The target here was a DIP1984 family protein from Sporosarcina, and its binding site posed a mixed chemical problem. The surface is built from helices. Phenylalanine, tyrosine and tryptophan side chains offer flat, greasy faces, but arginines and aspartates sit among them, so both signs of charge lie close to the same patch. A binder must therefore cover the aromatic rings without burying a charge unpaired or setting like charges together. The binder was a minibinder of 65 residues, which met this surface mainly through its second, third and fourth helices and its C-terminal end.

Both the structures and the verdicts below were computed by prediction, not measured at the bench. Whether any of these designs really binds is unknown.

The target sequence: MKLAEALIARADYQKRIEQLKKRIHMNLKIQEGDEPSEDPNEMLSELADIRQVLTSLIKKVNRTNCEIKFDEERTLADALTERDQLFDQRSLLTKVVDEASQQVGRYSQSEIRIVSTVDVKSIQKQVDQLSKAYREMDTKIQGMNWNIDLLD

The starting binder, and so the first incumbent: SVIDELRRLLRRLERGGGYSVKSVIDLMRRAFAGSEEAQELVNEVMEEVDGEDEVFEAYHETFRN

The predicted pose of the binder on its target:
């Protein structure tokens, strides 16, 4: 199976686990004399089976990320880490721009003008640069996810 | 088809039309399972919407390895 197919399957198993958890929670206690809508013991057994399959899949994905080369100097895991850092930096600077732009030009309770302490225009340009860098990295990662096989 | 849906979305975006973040992400998920042409169209859509923080965040959460 391709790495991308494994990523989709991993997400599907995680979703099934979350749905099972909710169904189990709804059936743990009943009024005396009633019966549960579903048997929680059977659902706990199913959840354990899915967790075993999911665990095996996660281990194979992690191994594939670490062993496959992204380029001459980096593994796929290295590239994924760099992409995630681009996202995190962009997220931080976006929040800085949003917060620094609020209430500028207003007066405080003491009637002193509120001003920005950062160069909002310059930070917005950095956000745009980070967005572009993220897309360039991600385009290569997505292409690799569909072209490489999941390692056993 | 996913390709026809992507082309309609791209034309709408090029004209400044509206979109739902959820519907864009769901379409991209289907497109990544598809042909190379569908994947190329996803890149074109992202270039049109990459300035939208909500789309960017939803994309990153959805397409993690």
């Amino acid at each position: 199976m391709k790495l991308a197919e494994a990523l989709i399957a991993r997400a599907d198993y995680q979703k099934r686990i979350e749905q099972l958890k909710k169904r189990i929670h709804m059936n743990l206690k009943i009024q005396e004399g009633d019966e549960p809508s579903e048997d929680p013991n059977e659902m706990l057994s199913e959840l354990a089976d899915i967790r075993q399959v999911l665990t095996s899949l996660i281990k194979k994905v992690n191994r594939t990320n670490c062993e496959i080369k992204f380029d001459e100097e980096r593994t796929l895991a290295d590239a994924l880490t760099e992409r995630d850092q681009l996202f995190d930096q962009r997220s931080l600077l976006t929040k800085v721009v949003d917060e620094a732009s609020q209430q500028v030009g207003r007066y405080s309770q003491s009637e002193i003008r509120i001003v920005s302490t950062v160069d909002v225009k310059s930070i917005q340009k950095q956000v745009d640069q980070l967005s572009k860098a993220y897309r360039e990295m991600d385009t290569k990662i997505q292409g690799m996810n569909w072209n490489i096989d999941l390692l056993d | 088809s996913v390709i026809d849906e992507l082309r309609r979305l791209l034309r709408r975006l090029e004209r400044g039309g509206g979109y739902s973040v959820k519907s864009v992400i769901d379409l991209m998920r289907r497109a990544f399972a598809g042909s190379e042409e569908a994947q190329e169209l996803v890149n074109e859509v992202m270039e049109e919407v990459d300035g939208e923080d909500e789309v960017f965040e939803a994309y990153h959460e959805t397409f993690r390895n």

The first step put threonine in place of Gln39, on the binder's third helix, where the glutamine lay against the target's Trp146. The variant's affinity was estimated to be close to that of the incumbent, which stayed in place. Thr39 made only slight contact with Trp146. Threonine is the shorter side chain, and the prediction suggests that the contact lost with it mattered little.

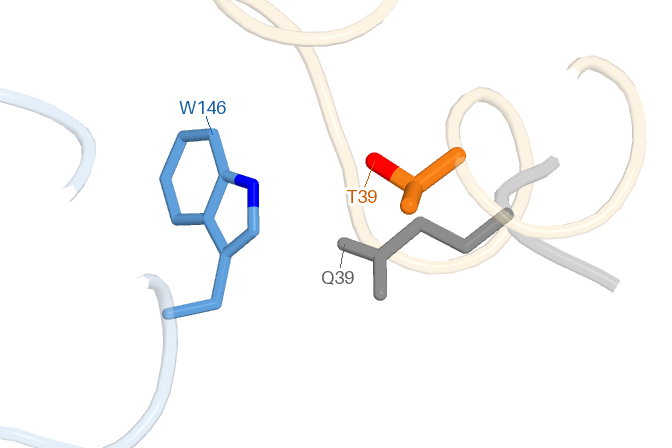
Threonine (orange) in place of the binder's Gln39 (gray), with the target's Trp146 in blue. Here and below, any dashes link polar atoms that lie close in one sampled model; only those that persist from model to model count as bonds in the text.

The next step paired two edits: glutamate in place of Phe56 and glutamate in place of Asn65. Phe56, on the fourth helix, packed against the target's Phe87, Arg90 and Tyr134. Asn65, at the C-terminus, lay on Leu7 and Leu80, hydrogen-bonded to Asn145 and reached Arg10 through its backbone. The binding call for the pair was weakened relative to the incumbent, which was kept. The model no longer gave a placement worth trusting, so no new contacts can be read. A charged glutamate is probably a poor substitute for an aromatic ring against Phe87 and Tyr134, but the pair does not show which edit did the harm.

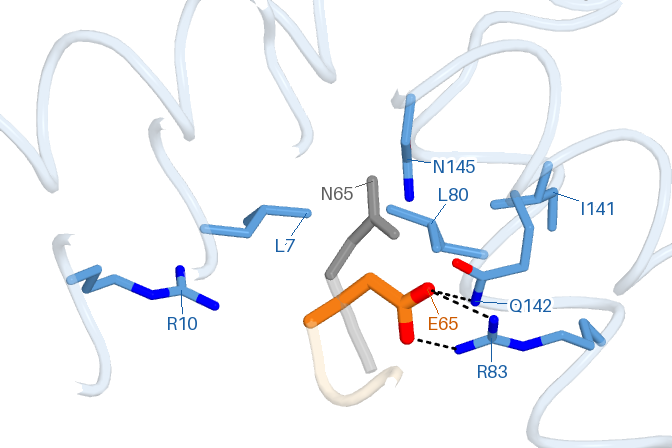
Glutamate in place of the binder's Asn65, near the target's Leu7, Arg10, Leu80, Arg83 and Asn145.

Then came tryptophan in place of Phe32 together with leucine in place of Tyr59. Phe32, on the second helix, packed on the target's Gln142, and its backbone hydrogen-bonded to Trp146. Tyr59, on the fourth helix, packed on Tyr134 and Asp138 and also hydrogen-bonded to Asp138. What followed for predicted binding was impairment, and the incumbent stood. Again the pose could not be relied on. Leucine cannot make the tyrosine's hydrogen bond, which may have contributed, though the tryptophan cannot be cleared of blame.

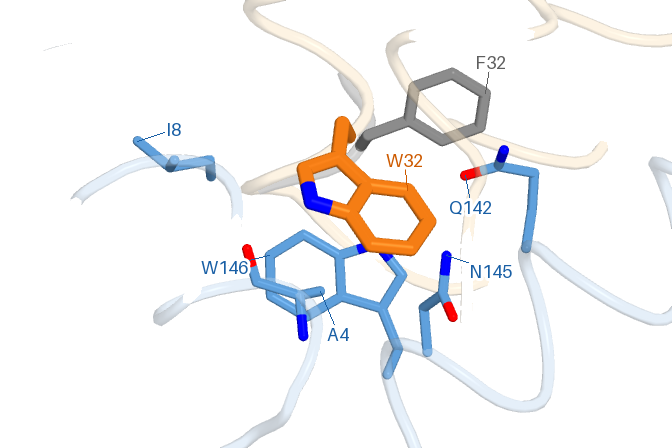
Tryptophan in place of the binder's Phe32, laid onto the earlier design's pose, with the target's Ile8, Gln142, Asn145 and Trp146.

Glutamate in place of Ala33 was a single edit on the second helix, where the small alanine just grazed the target's Trp146. Versus the incumbent, the variant was predicted to bind equally well, so nothing was carried forward. Glu33 now packed on Ile8. A charged side chain gains little from a greasy neighbor, which may be why the added contact brought no predicted benefit.

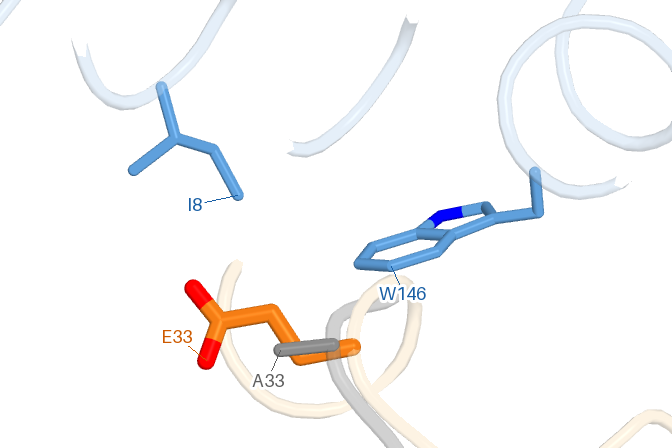
Glutamate in place of the binder's Ala33, with the target's Ile8 and Trp146.

The following step put arginine at that same Ala33 and, with it, aspartate in place of Tyr59, the residue that packed on Tyr134 and Asp138 and hydrogen-bonded to the latter. Within the binding region, this pair was predicted to disfavor binding, and the incumbent was retained. No dependable pose came out. An aspartate at 59 would bring negative charge toward the target's Asp138, a likely source of repulsion, but the arginine arrived at the same time.

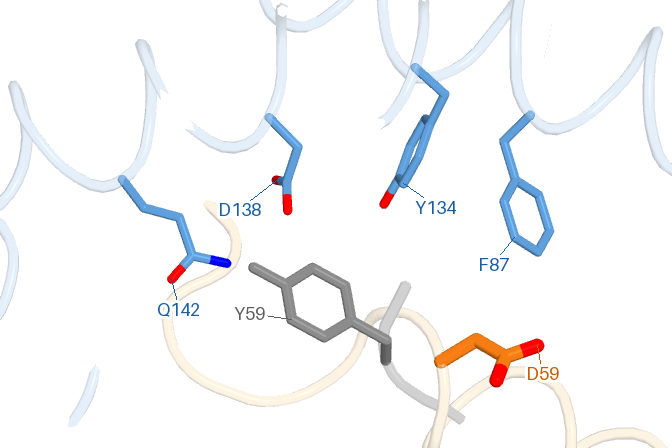
Aspartate in place of the binder's Tyr59, with the target's Phe87, Tyr134, Asp138 and Gln142.

Next, aspartate in place of Gln39, which lay against Trp146, was combined with phenylalanine in place of Tyr59. The second edit is instructive because it keeps the aromatic ring and removes only the hydroxyl. The affinity of this variant was estimated to be lower than that of the incumbent, which remained. The predicted placement was too uncertain to interpret. Loss of the hydrogen bond to Asp138 is a plausible cause, yet the new charge at position 39 is another, and the pair cannot separate them.

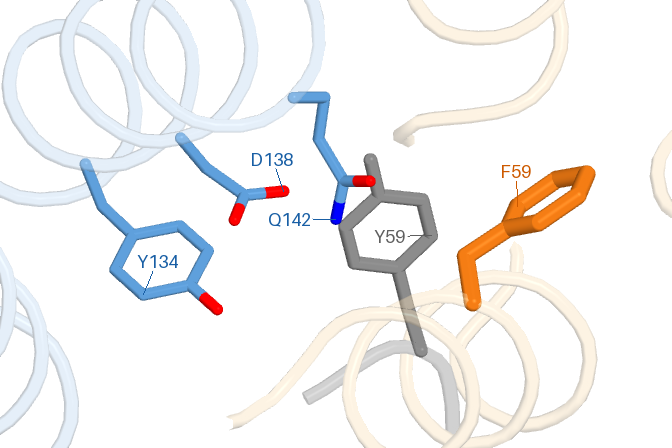
Phenylalanine in place of the binder's Tyr59, with the target's Tyr134, Asp138 and Gln142.

Valine in place of Phe56 was tried alone. The phenylalanine packed on the target's Phe87, Arg90 and Tyr134, and valine is also hydrophobic but smaller and not aromatic. The binding call was weakened relative to the incumbent, which was kept. The model found no settled pose. With nothing else changed, the predicted loss belongs to this edit, and the likely reason is that valine leaves part of the aromatic patch uncovered.

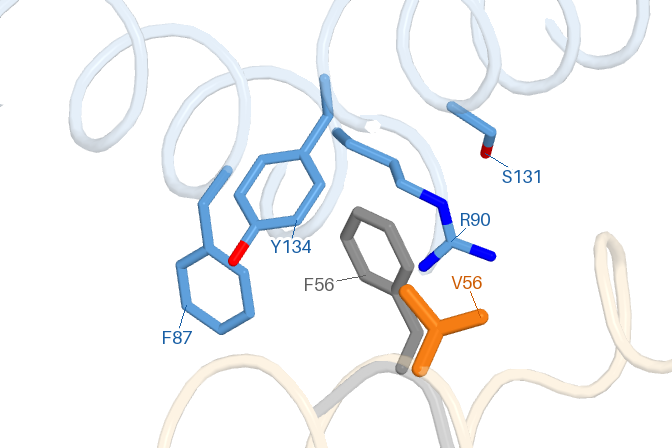
Valine in place of the binder's Phe56, laid onto the earlier design's pose, with the target's Phe87, Arg90, Ser131 and Tyr134.

Another lone edit was glutamate in place of Tyr59, whose ring lay on Tyr134 and Asp138 and which hydrogen-bonded to Asp138. For predicted binding, what followed was impairment, and the incumbent held. Once more, no reliable contacts could be listed. Here the edit stood by itself, so the predicted cost is its own: the ring was gone, and a negative charge was probably unwelcome beside Asp138.

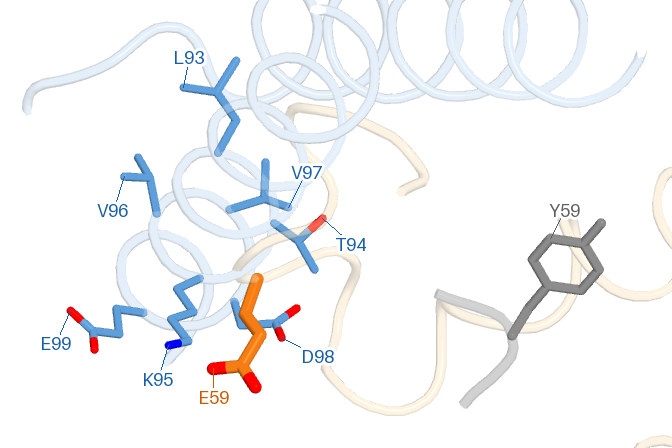
Glutamate in place of the binder's Tyr59, laid onto the earlier design's pose, with the target's Leu93, Thr94, Val96 and Asp98 among the residues nearby.

The second helix was then edited twice at once: tyrosine in place of Phe32 and valine in place of Ala33. Phe32 packed on Gln142 and hydrogen-bonded to Trp146 through its backbone, while Ala33 only brushed Trp146. Versus the incumbent, this pair was predicted to bind far better, and it became the new incumbent. Yet the new contacts were light: Tyr32 came near Leu7 and Ile8, and Val33 near Ile8. They do not explain so large a gain, nor can it be divided between the two edits.

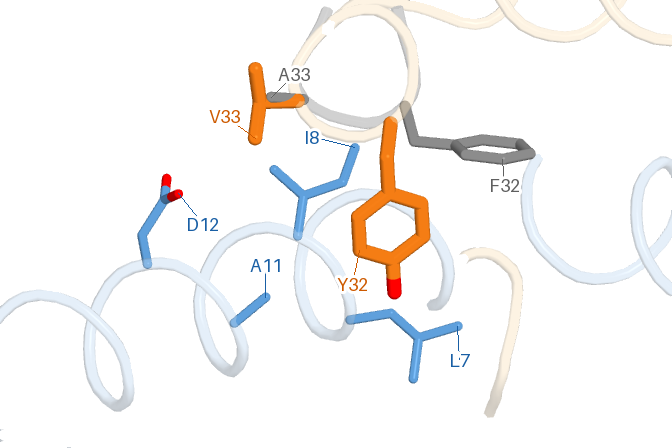
Tyrosine in place of the binder's Phe32 and valine in place of Ala33, with the old binder laid onto the new pose, beside the target's Leu7, Ile8, Ala11 and Asp12.

On this new background, phenylalanine replaced Val33, which lightly touched Ile8, and valine replaced His60. The histidine, on the fourth helix, packed on the target's Asp84, Phe87 and Tyr134 and hydrogen-bonded to Tyr134. The pair was predicted to disfavor binding strongly, and the incumbent stayed. This time there were contacts to read. Phe33 packed on Ala11, and Val60 kept Phe87 and Tyr134 but lost Asp84 and the hydrogen bond. Elsewhere, Gln39 and Asn43 gained hydrogen bonds, while Tyr59 no longer packed on Tyr134. Valine's lack of a polar group may be part of the trouble, though the edit at 33 clouds the matter.

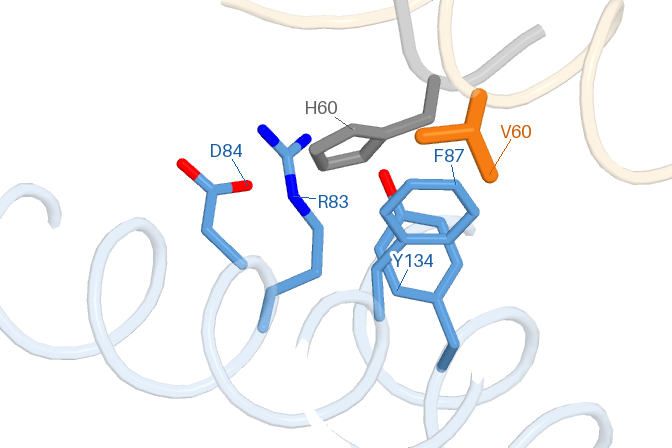
Valine in place of the binder's His60, with the target's Arg83, Asp84, Phe87 and Tyr134.

Two tryptophans came next, one in place of His60, with the contacts just described, and one in place of Phe63, whose backbone hydrogen-bonded to the target's Arg83. The variant's affinity was estimated to be far lower than that of the incumbent, which was retained. No pose could be trusted. Two bulkier side chains on one helix may have been hard to fit against the surface, but neither was tested separately.

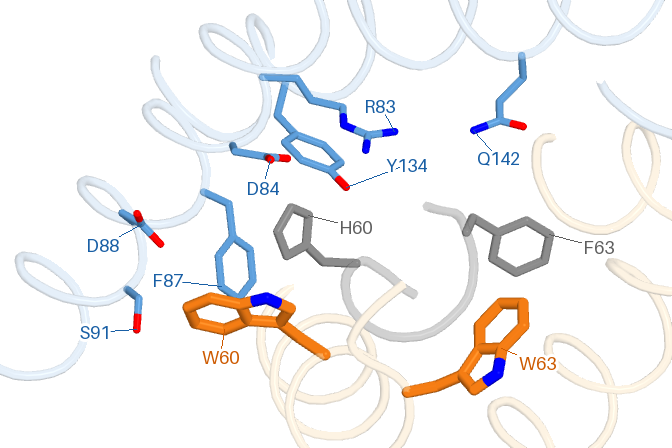
Tryptophan in place of the binder's His60 and Phe63, laid onto the earlier design's pose, with the target's Arg83, Asp84, Phe87 and Tyr134 among the residues nearby.

Tryptophan in place of Phe56 asked whether a larger aromatic would serve where phenylalanine packed on Phe87, Arg90 and Tyr134. The binding call was severely weakened relative to the incumbent, which stayed. The prediction lost its grip on the pose. Since this was a single edit, the inference is fairly direct: aromatic character alone was not enough, and the extra bulk probably did not fit.

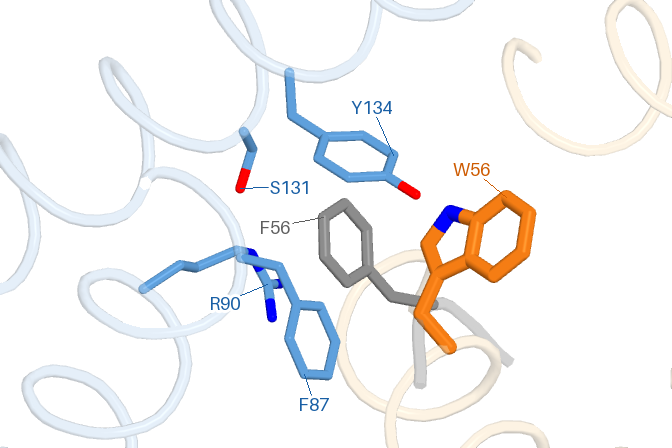
Tryptophan in place of the binder's Phe56, laid onto the earlier design's pose, with the target's Phe87, Arg90, Ser131 and Tyr134.

A gentler pair followed: glutamate in place of Lys22, which had no steady contact with the target, and lysine in place of Arg64, which lightly touched Leu7, Arg10 and Arg83. For predicted binding there was no net effect, and the incumbent was unchanged. Lys64 kept the same light contacts, and Val33 now packed on Ala4. The result fits a position 22 away from the interface and a position 64 where the positive charge was preserved.

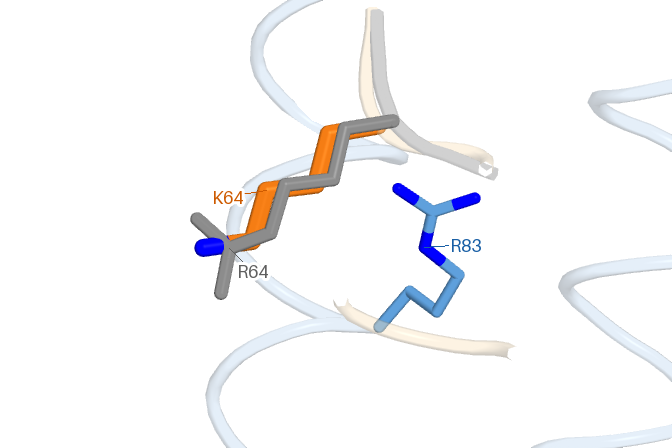
Lysine in place of the binder's Arg64, with the target's Arg83.

Arginine in place of Ser35 was joined with glutamine in place of His60. Ser35, in a loop, barely met Trp146; His60 still held its place on Asp84, Phe87 and Tyr134. Versus the incumbent, the pair was predicted to bind far worse, and it was dropped. The pose was not dependable. Glutamine is polar but lacks the histidine's ring, which may matter beside Phe87 and Tyr134, though the arginine could equally be at fault.

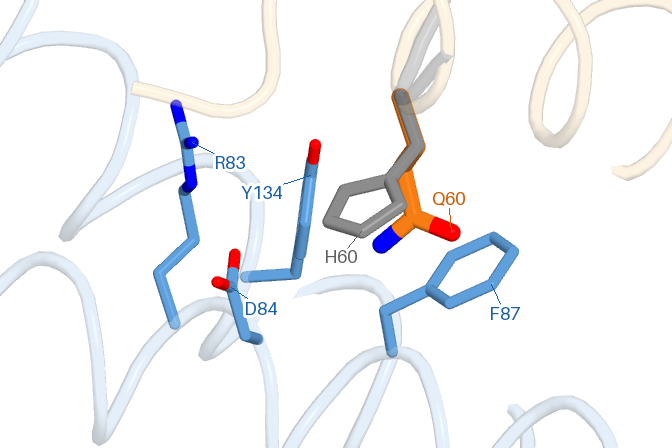
Glutamine in place of the binder's His60, laid onto the earlier design's pose, with the target's Arg83, Asp84, Phe87 and Tyr134.

Lysine in place of Glu57 reversed a charge on the fourth helix, where the glutamate packed on the target's Phe87. The edit was predicted to favor binding, and this variant became the incumbent. Lys57 still packed on Phe87, Met46 now packed on Arg135, and the binder's Asp53 no longer sat close to the like-charged Asp98. Positive charge generally sits better against an aromatic ring than negative charge does, which may account for the gain.

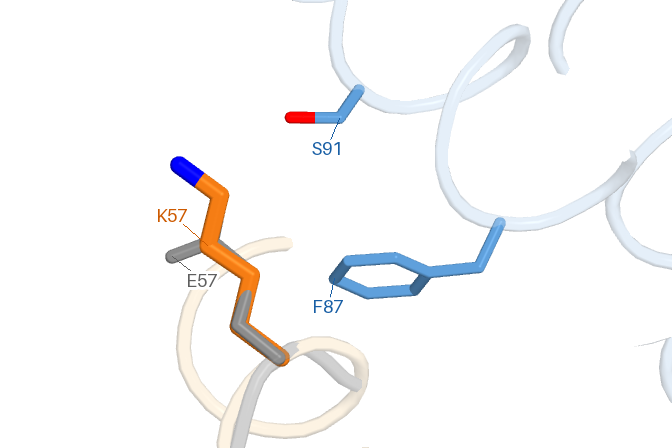
Lysine in place of the binder's Glu57, with the target's Phe87 and Ser91.

Two edits on the third helix came together: glutamine in place of Glu36, which packed on Trp146 and hydrogen-bonded to Asn147, and leucine in place of Met46, which packed on Arg135. The affinity was estimated to be far lower than that of the incumbent, which remained. Neither new residue kept a steady contact with the target. That fits the predicted loss, but does not show which edit caused it.

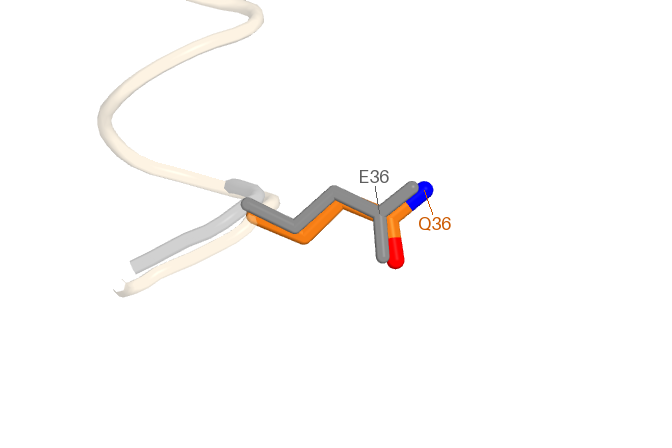
Glutamine in place of the binder's Glu36, with the old binder laid onto the new pose and no target residue close enough to be drawn.

Glutamine in place of Glu36 was then paired with a different partner, glutamine in place of Asn43, which had only skimmed the target's Thr139. The binding call was improved relative to the incumbent, and the pair was carried forward. Gln36 still packed on Trp146, though without the hydrogen bond to Asn147, and Gln43 now packed on Gln142. The longer side chain at 43 probably helped it reach. Since the edit at 36 was acceptable in this company, suspicion for the previous failure shifts toward Leu46, without proof.

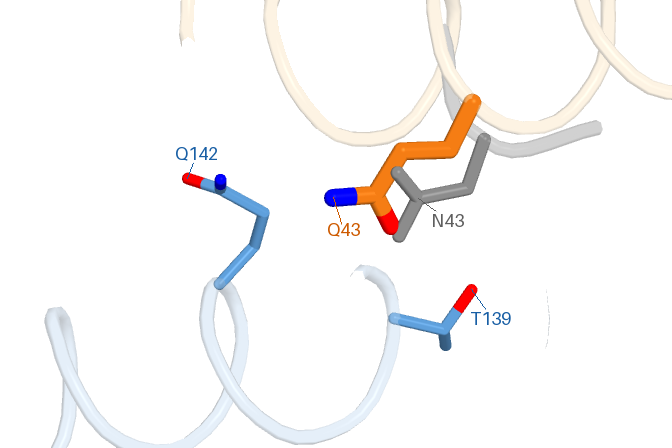
Glutamine in place of the binder's Asn43, with the target's Thr139 and Gln142.

That design was the overall best, predicted to bind far better than the start. It carried Tyr32, Val33, Gln36, Gln43 and Lys57: SVIDELRRLLRRLERGGGYSVKSVIDLMRRAYVGSQEAQELVQEVMEEVDGEDEVFKAYHETFRN

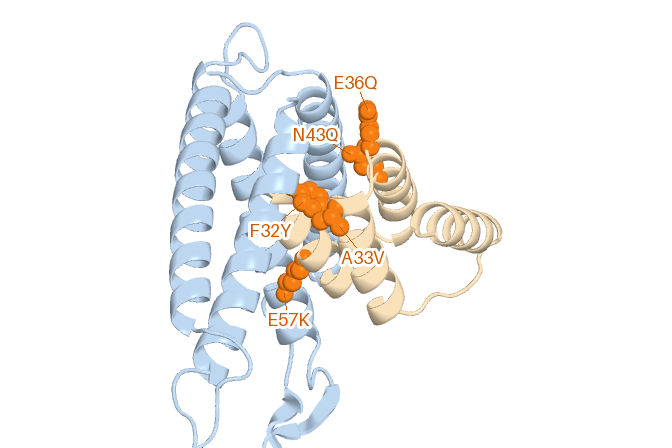
The whole final complex, with the target in pale blue, the binder in pale orange and the side chains that differ from the start as orange spheres.

What, then, does this target want from a binder? The predictions favor a fourth helix that presents aromatic side chains of the right size. Position 56 calls for phenylalanine: valine and tryptophan, each tried alone, were both predicted to cost binding. Position 59 favors tyrosine, which combines a ring with a hydrogen bond to Asp138. Glutamate alone was predicted to be harmful there, and leucine, aspartate and phenylalanine appeared only in losing pairs. Histidine is the safest choice at 60, since valine, tryptophan and glutamine all accompanied large predicted losses, though never alone.

Charge should be placed with the same care. In the final model, the binder's Asp50 and Asp53 paired with Arg135 and Arg90, and Arg64 paired with Asp84; the two aspartates were never edited, so their worth is inferred from contacts only. Lysine is favored at 57, over Phe87, while negative charge near Asp138 is best avoided.

The second and third helices appear to play a supporting part. Tyrosine at 32 with valine at 33 came with the large predicted gain, as a pair. Glutamines at 36 and 43 also earned their place together, lying on Trp146 and Gln142. Position 39 tolerated threonine, and methionine at 46 is worth keeping until leucine is tested there alone.